# Swap by swap: a nanobody against dihydroneopterin aldolase

The target is 7,8-dihydroneopterin aldolase from Rhodospirillales, an enzyme of folate biosynthesis.

Target sequence: MSTRNAPVIKPLHHTELSPAIRHVFVRDLVVSARVGVYDHERANPQRVRINLDLSVREATGPLDDCLDNVLCYEQIIVKVRSIAHDGHVNLVETMAERIAAICLQDRRVASVRVRVEKLDVFADAASVGVEIERTSIFS

Starting nanobody: QLQLVESGGGLVQAGGSMRLSCAASGFDEDSEVGWHRQAPGKQRELVAKISSSSGYPDDSVKGRFTISRDNTKNTVYLQMNSLKVEDTAVYYCAAQSLYDDRFRGYWGQGTQVTVSS

Modelled complex:
């Protein structure tokens, strides 16, 4: 008996043609920021460590070694530094939300994970902080 | 109060045109507003969005659908031309505010668009 069959053409899965995702990250960016609710936190900056993980939809064309075709993390870092410099924020949660907003302003960013850590709060803890994830409903 | 109200849906013949309206009360200029659709048995998918005054239709409808905003009426429009039967779906207005600390998505109740052959 011949066991030769036509190639199996079956929908084992939905099509695998989903848009490609590039992960862009910033690791351990340390800035000086006034954050927290105590008087000494309002008066003096403290070290804050920031980590970003962005999920970015790739363009449908070739990169052509062209900066305009990729997300610019330098501009993100500049804006993050401006958040840290522009005054006092009571909560690290508020800082994290503002950073997420900046990242999501780029239309190519589908989601972002932001971690913000205060490094100088406790002698026996390396840091305390928050991590959030935010998703664009329009990416 | 933040509110999204869709209107303009209904029955249309293939090849025809229809305009959907979304009254987007309470959303500021930093908010993205747009349209998703959900056909029976399918997942909700992006149709078009507008940020400030620049519209961005999805590739699946580019050239046929146009999104625009009238800031004096706080209304976003989806102009749908050259309609096809596969455009039949419930169309939802959606908004996402950058000033909402949780990037909360807001959704309208949806309006049915039915394209007959």
């Amino acid at each position: 008996m011949s066991t030769r069959n036509a190639p199996v053409i079956k929908p084992l899965h939905h099509t695998e043609l989903s848009p490609a995702i590039r992960h862009v990250f910033v690791r351990d960016l340390v800035v000086s920021a006034r954050v927290g609710v105590y008087d000494h936190e309002r008066a003096n900056p403290q070290r804050v460590r920031i980590n970003l993980d962005l999920s970015v939809r790739e363009a449908t064309g070739p990169l052509d070694d062209c900066l305009d075709n990729v997300l610019c993390y330098e501009q993100i870092i500049v804006k993050v530094r401006s958040i840290a410099h522009d005054g006092h924020v009571n909560l690290v949660e508020t800082m994290a939300e503002r950073i997420a907003a900046i990242c999501l302003q780029d239309r190519r960013v589908a989601s972002v994970r932001v971690r913000v850590e205060k490094l100088d709060v406790f002698a026996d803890a390396a840091s305390v902080g928050v991590e959030i994830e935010r998703t664009s409903i329009f990416s | 109060q933040l509110q999204l109200v869709e209107s303009g849906g209904g029955l249309v013949q293939a090849g025809g045109s229809m305009r959907l309206s979304c009254a987007a009360s309470g959303f500021d200029e930093d908010s993205e507003v747009g349209w998703h659709r959900q056909a029976p048995g399918k997942q909700r998918e992006l149709v078009a969005k507008i940020s400030s005054s620049s519209g961005y239709p999805d590739d699946s409808v580019k050239g046929r659908f146009t999104i625009s905003r009238d800031n004096t009426k706080n209304t976003v429009y989806l102009q749908m031309n050259s309609l096809k039967v596969e455009d039949t779906a419930v169309y939802y207005c959606a908004a996402q505010s950058l000033y909402d600390d949780r990037f909360r998505g807001y959704w309208g109740q949806g309006t049915q668009v039915t394209v007959s052959s």

The site spans a helix from Thr94 to Gln105, the following loop residues Asp106 and Arg107, and a strand and loop from Arg134 to Phe138. All structures and outcomes here are predictions from a structural model, unverified by experiment.

Numbering runs sequentially along each chain and follows no antibody scheme. Every swap is in the binder, and each candidate is built on the best design so far, called the reference. The first reference is the starting nanobody, which the model cannot place reliably on the target.

## 1. G34V, A95I, F103Y

Looking at G34V, A95I and F103Y, the predicted binding verdict is unfavorable. The swaps add branched bulk to CDR1 and CDR3 and a hydroxyl to a CDR3 ring. Neither design has a dependable pose, so contacts cannot explain the decline.

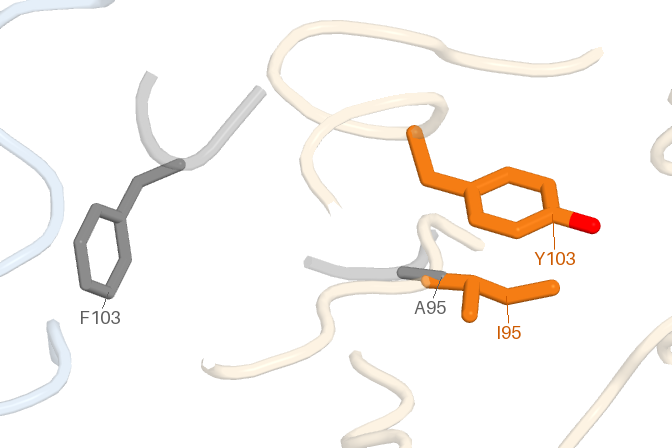
F103Y and A95I, with old side chains gray and new ones orange; target residues, blue in close-ups, are too distant to appear here. Here and below, any dashes link polar atoms that lie close in one sampled model; the text counts only contacts that most of the models share.

## 2. Q96W

Benchmarked against the reference, the Q96W candidate ranks lower for predicted binding. A large aromatic ring replaces a polar amide in CDR3, and the binder's placement remains uncertain.

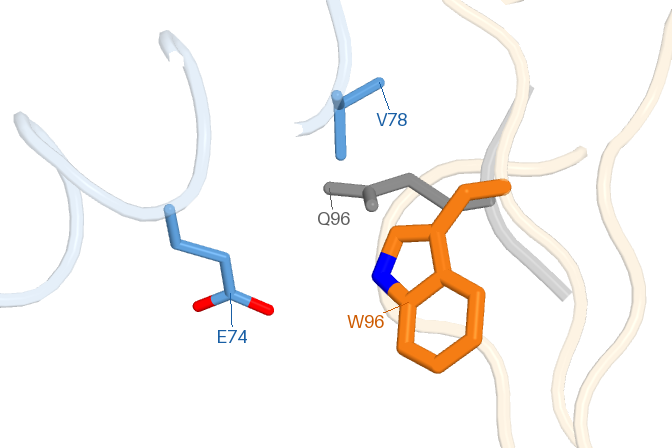
Q96W with target Glu74 and Val78, the old binder laid onto the new pose.

## 3. A95M, Q96A, G105L

With A95M, Q96A and G105L, predicted binding goes down. This more hydrophobic CDR3 still finds no reliable position, leaving no contacts to interpret. The starting design remains the reference.

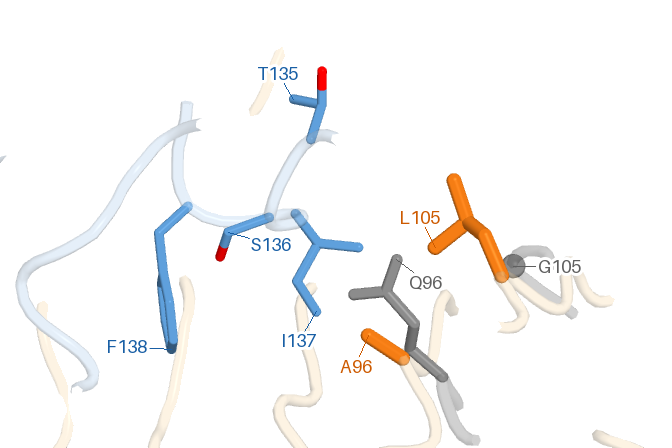
Q96A and G105L with target Thr135 through Phe138.

## 4. Q96E

Q96E makes predicted binding stronger. The model now places the binder with confidence: Glu96 in CDR3 lies against target Ser136, Ile137 and Phe138, hydrogen bonding to Ser136 and the Ile137 backbone. Glutamate is nearly the same size as glutamine, so the likely advantage is its carboxylate, a better hydrogen bond acceptor. This candidate becomes the reference.

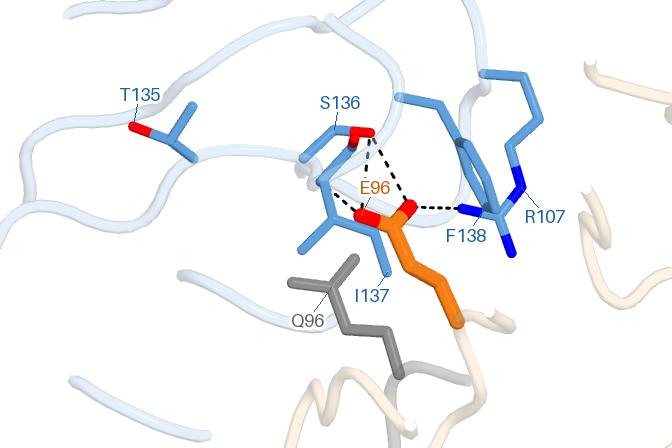
Q96E with target Arg107 and Thr135 through Phe138.

## 5. D30E, K49L

For D30E with K49L, the computed binding verdict is strongly unfavorable. In the reference, Asp30 in CDR1 has no consistent partner. Lys49 in CDR2 rests on target Phe138 and hydrogen bonds to its backbone, though it sits near the like charge of target Arg57. Leucine removes both the charge and the side-chain donor, and the pose becomes unreliable. The lost bond may be responsible, but neither swap is tested alone.

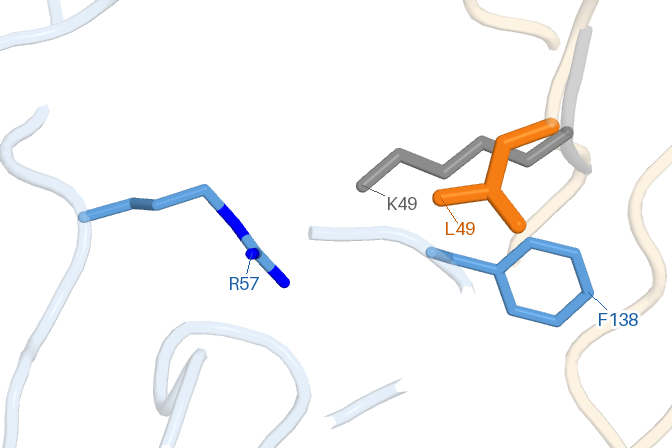
K49L laid onto the earlier pose, with target Arg57 and Phe138.

## 6. E96I, R102V

Against the reference, the candidate with E96I and R102V ranks far lower for predicted binding. No dependable pose survives. Binder Arg102 only grazes target Glu97 and Ala101 in the reference, so suspicion falls mainly on Ile96, whose hydrocarbon side chain cannot reproduce glutamate's hydrogen bonds.

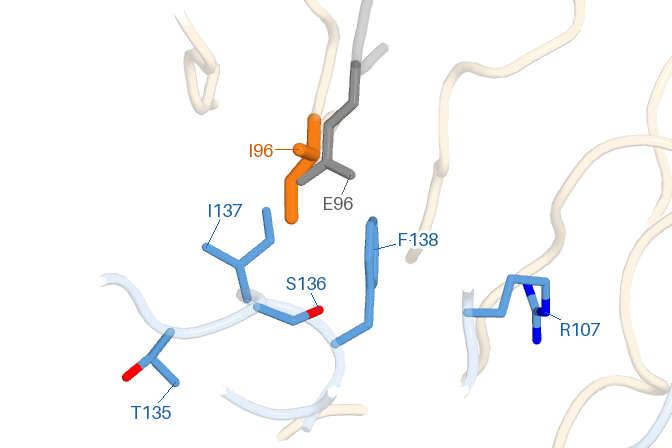
E96I with target Arg107 and Thr135 through Phe138.

## 7. D30S, D101I

With D30S and D101I, modelled binding drops sharply. In the reference, Asp101 in CDR3 forms a salt bridge with Arg98 on the target helix, while binder Asp30 has no lasting contact. Isoleucine cannot pair with a charge, which may help explain why the binder's placement becomes uncertain.

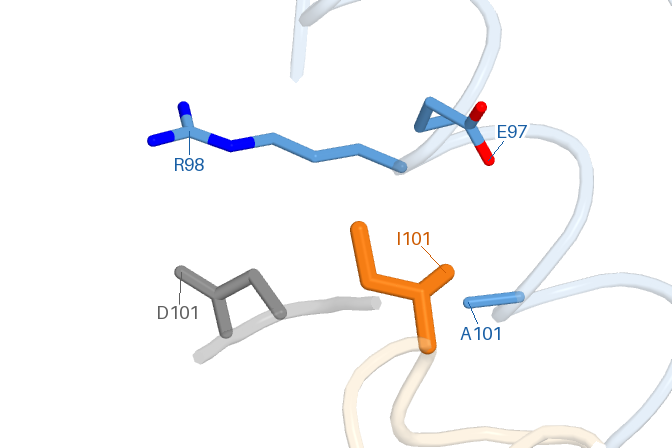
D101I laid onto the earlier pose, with target Glu97, Arg98 and Ala101.

## 8. E96W, D101Y, G105M

E96W, D101Y and G105M make predicted binding much weaker. Aromatic rings replace the CDR3 acids that engage target Ser136 and Arg98, and methionine replaces a glycine that brushes target Ile137. The model can no longer settle on a pose, perhaps because of lost polar contacts, crowding or both.

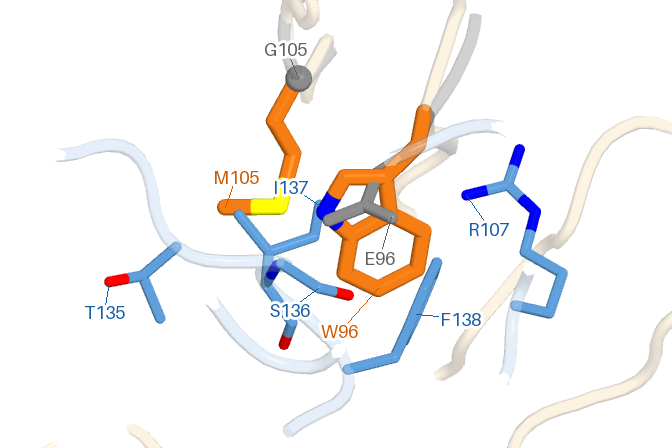
E96W and G105M laid onto the earlier pose, with target Arg107 and Thr135 through Phe138.

## 9. F103T

Looking at F103T, the predicted binding verdict is unfavorable. Phe103 in CDR3 covers target Ala101 and Leu104, a nonpolar patch on the helix. With threonine the pose is unreliable, plausibly because this short, polar side chain leaves the patch uncovered and nothing compensates.

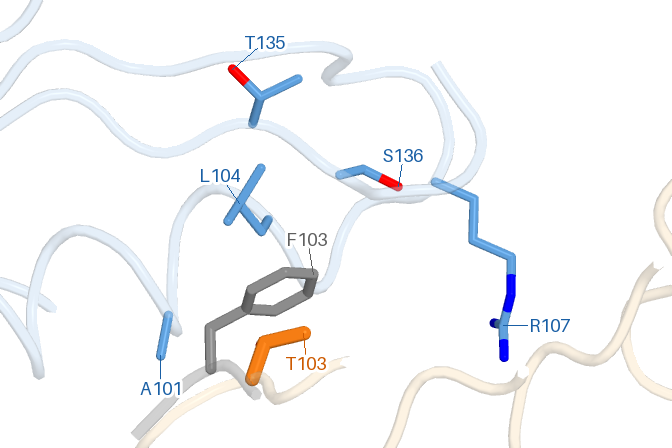
F103T with target Ala101, Leu104, Arg107, Thr135 and Ser136.

## 10. E32D, D101E, F103K

Benchmarked against the reference, the candidate with E32D, D101E and F103K ranks about equally for predicted binding. Asp32 in CDR1 stays against target Phe138. Binder Glu101 loses the salt bridge and approaches the like charge of target Glu97, while binder Lys103 has no consistent partner.

The pose shifts, however, bringing binder Leu98 onto target Ala101 and Leu104, and binder Tyr99 onto that same alanine. This replacement cover may offset the losses. Candidate 4 remains the reference.

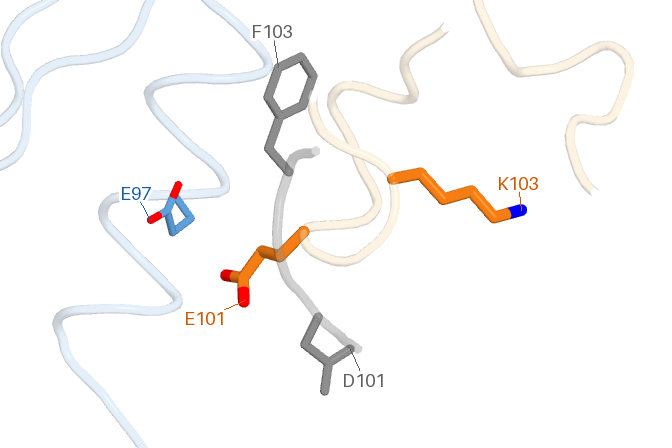
D101E and F103K with target Glu97, the old binder laid onto the new pose.

## 11. E32M, V33M, S51Y

With E32M, V33M and S51Y, predicted binding goes up by a wide margin. Binder Met32 keeps the contact with target Phe138 and adds target Arg107, while binder Met33, like the valine before it, only skims Phe138. In CDR2, Tyr51 leans on target Gln105, where serine merely grazed Arg107.

The pose shifts too: binder Lys49 gains a hydrogen bond to the target Arg107 backbone, and binder Leu98 meets target Glu97 and Arg98. Broader packing probably helps, though no single swap can take the credit. All three pass into the new reference.

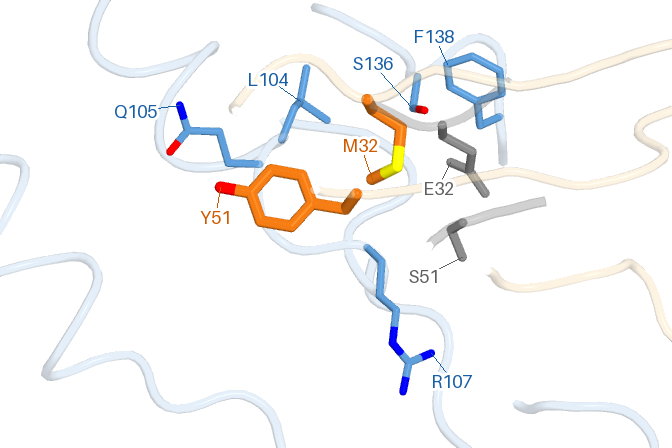
E32M and S51Y with target Leu104, Gln105, Arg107, Ser136 and Phe138.

## 12. D28S, S54R, F103L

D28S, S54R and F103L make modelled binding much weaker. Binder positions 28 in CDR1 and 54 in CDR2 have no stable contact before or after. Leu103 still covers target Ala101 and Leu104, but lacks the backbone hydrogen bond that Phe103 makes to target Glu97.

Elsewhere, binder Lys49 loses its bond to target Arg107, binder Tyr51 leaves target Gln105, and binder Leu98 leaves target Glu97. The contacts do not reveal which swap causes this loosening.

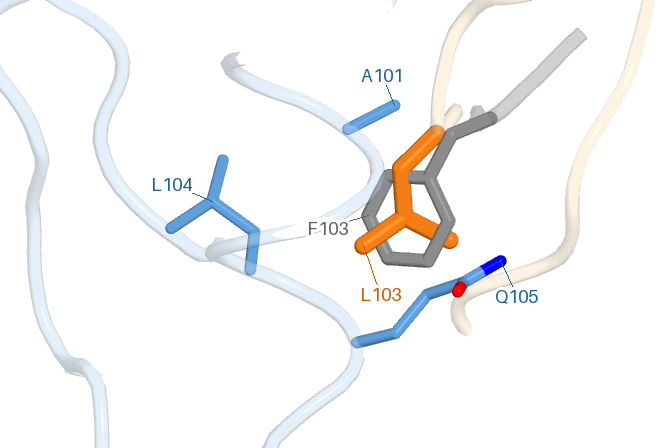
F103L with target Ala101, Leu104 and Gln105, the old binder laid onto the new pose.

## 13. M32E, D101G

For M32E with D101G, the computed binding verdict is unfavorable. Binder Glu32 retains target Phe138 but loses Arg107. Binder Gly101 gives up target Thr94 and the Arg98 salt bridge, and only brushes Glu97. Either loss could matter. New contacts from binder Arg102 and Phe103, to target Glu97 and Arg134 respectively, apparently fail to compensate.

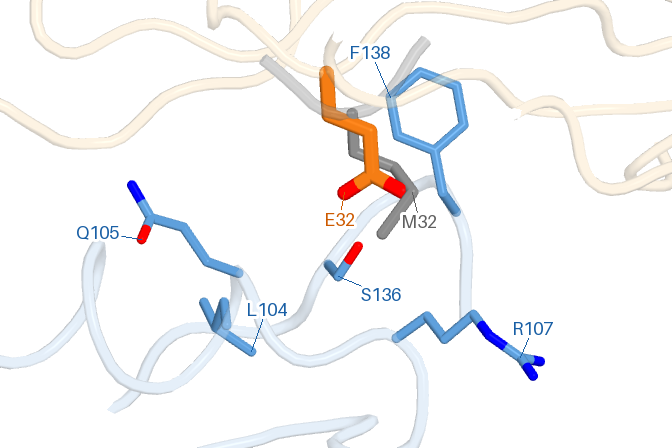
M32E with target Leu104, Gln105, Arg107, Ser136 and Phe138.

## 14. Y51V, A95S, F103Y

Against the reference, the candidate with Y51V, A95S and F103Y ranks about level for predicted binding. Binder Val51 only skims target Gln105 and Arg107, and binder position 95 remains marginal to the interface. Binder Tyr103 preserves phenylalanine's helix contacts, suggesting room for a hydroxyl. The ring at 51 seems dispensable in this combination. Candidate 11 stays the reference.

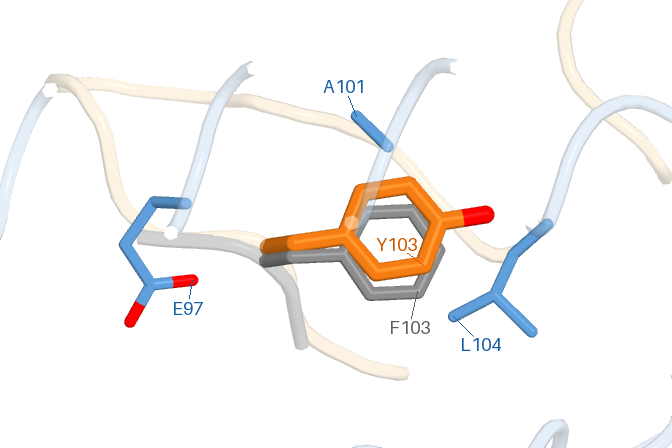
F103Y with target Glu97, Ala101 and Leu104.

## 15. M32F

With M32F, predicted binding falls steeply. The ring reaches target Ala101, Leu104 and Gln105 and keeps Phe138, but leaves Arg107. Binder Lys49 moves its hydrogen bond from the backbone of target Arg107 to that of Leu104. Binder Asp58 gains a salt bridge to target Arg107, while binder Asp101 loses its bridge to target Arg98.

The rigid ring may force a poorer overall fit than flexible methionine allows, even though it touches more of the target.

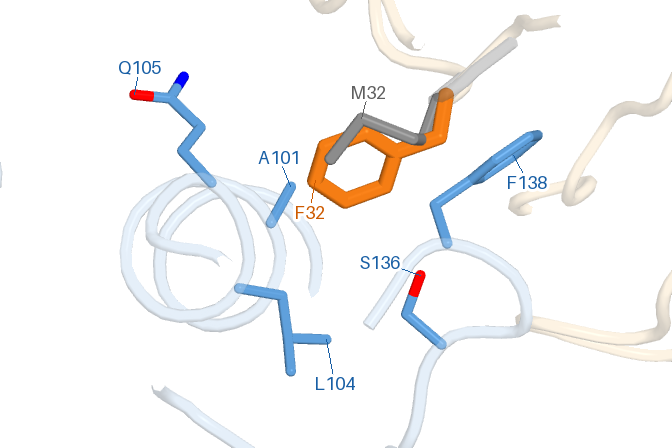
M32F with target Ala101, Leu104, Gln105, Ser136 and Phe138, the old binder laid onto the new pose.

## 16. E96Q

E96Q makes predicted binding much weaker. Binder Gln96 hydrogen bonds to the backbones of target Thr135 and Ile137, but loses Ser136 and Phe138. Binder Met32 parts from target Arg107, binder Leu98 trades target Glu97 and Arg98 for Gln105, and binder Phe103 adds target Ala100 and Arg134. Together with candidate 4, this reversal suggests that the carboxylate helps align the wider interface.

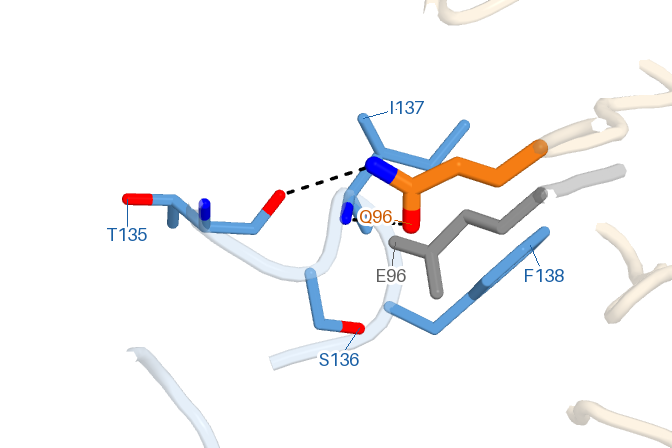
E96Q with target Thr135 through Phe138.

## 17. G34W, K49Q, E96L

Looking at G34W, K49Q and E96L, the modelled binding verdict is strongly unfavorable. All three positions border target Phe138 in the reference. Tryptophan adds bulk to CDR1, glutamine removes the charged donor at 49, and leucine removes the acceptor at 96. Any of these could account for the loss of a dependable pose.

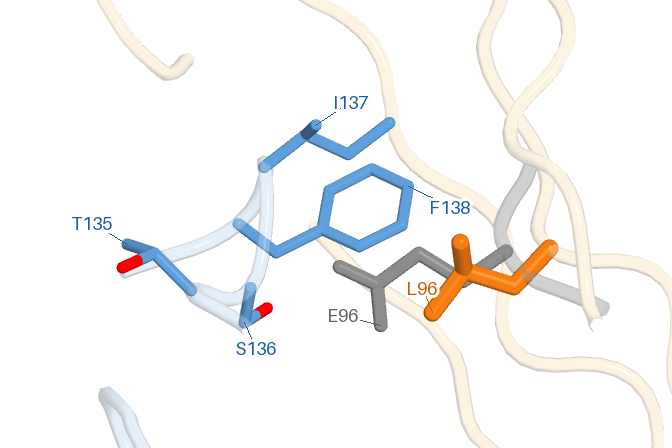
E96L laid onto the earlier pose, with target Thr135 through Phe138.

## 18. Y99H, F103L

Benchmarked against the reference, the candidate with Y99H and F103L ranks higher for predicted binding. Position 99 in CDR3 has no consistent contact in either form. Binder Leu103 keeps the backbone hydrogen bond to target Glu97 and the Ala101 contact, exchanging target Leu104 for Ala100 and Arg134. Binder Tyr51 and the backbone of binder Asp30 gain hydrogen bonds to target Gln105.

These bonds may explain the gain. F103L also appears in the far poorer candidate 12, so it cannot be credited alone. Both swaps are kept.

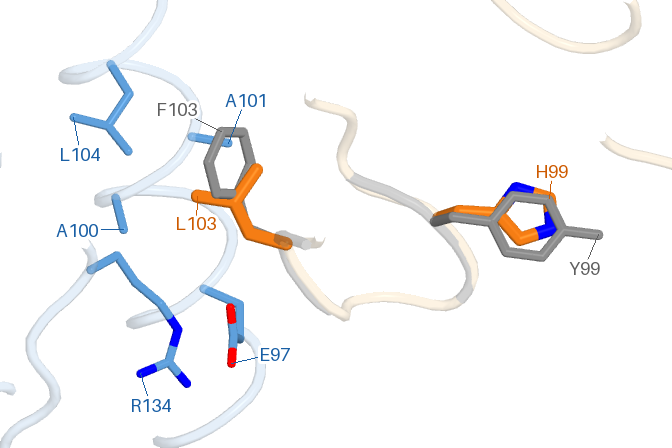
F103L and Y99H with target Glu97, Ala100, Ala101, Leu104 and Arg134.

## The resulting design

Candidate 18 is the best overall and ranks far above the start for predicted binding. It carries E32M, V33M, S51Y, Q96E, Y99H and F103L, and its interface is modelled with confidence.

Final sequence: QLQLVESGGGLVQAGGSMRLSCAASGFDEDSMMGWHRQAPGKQRELVAKIYSSSGYPDDSVKGRFTISRDNTKNTVYLQMNSLKVEDTAVYYCAAESLHDDRLRGYWGQGTQVTVSS

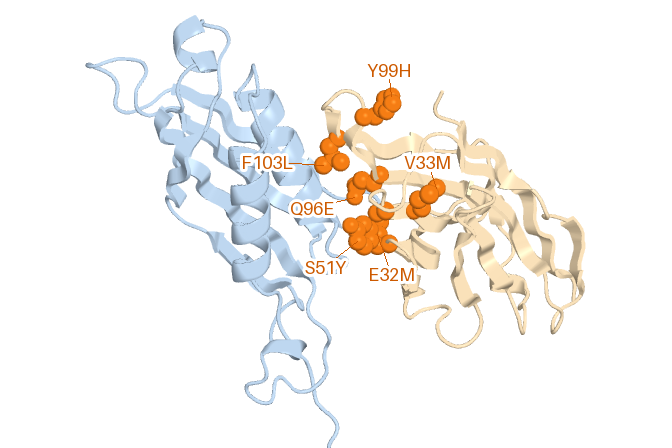
The final complex, with the target pale blue, the binder pale orange and side chains that differ from the start as orange spheres.

## What the predictions favor

The clearest preference is glutamate at binder position 96, hydrogen bonded to target Ser136 and the Ile137 backbone. Even glutamine is a poor substitute. The predictions also favor retaining binder Lys49 as a donor to the backbones of target Arg107 and Phe138, although it is never changed alone. Binder His36, Leu46, Ala94 and Trp107, all untested, complete the surface around target Ile137 and Phe138.

At binder position 32, flexible methionine against target Arg107 and Phe138 is favored over phenylalanine. Binder Tyr51 offers packing and a hydrogen bond to target Gln105, though valine is tolerated in one combination.

Along the helix, the favored arrangement is nonpolar cover around target Ala101, supplied by binder Leu98 and a leucine or aromatic residue at 103. Complementary charges sit alongside it, pairing binder Asp101 with target Arg98 and binder Arg102 with target Glu97.

The predictions argue against replacing binder Glu96, putting phenylalanine at 32 or threonine at 103, and removing the charges at 49 or 101.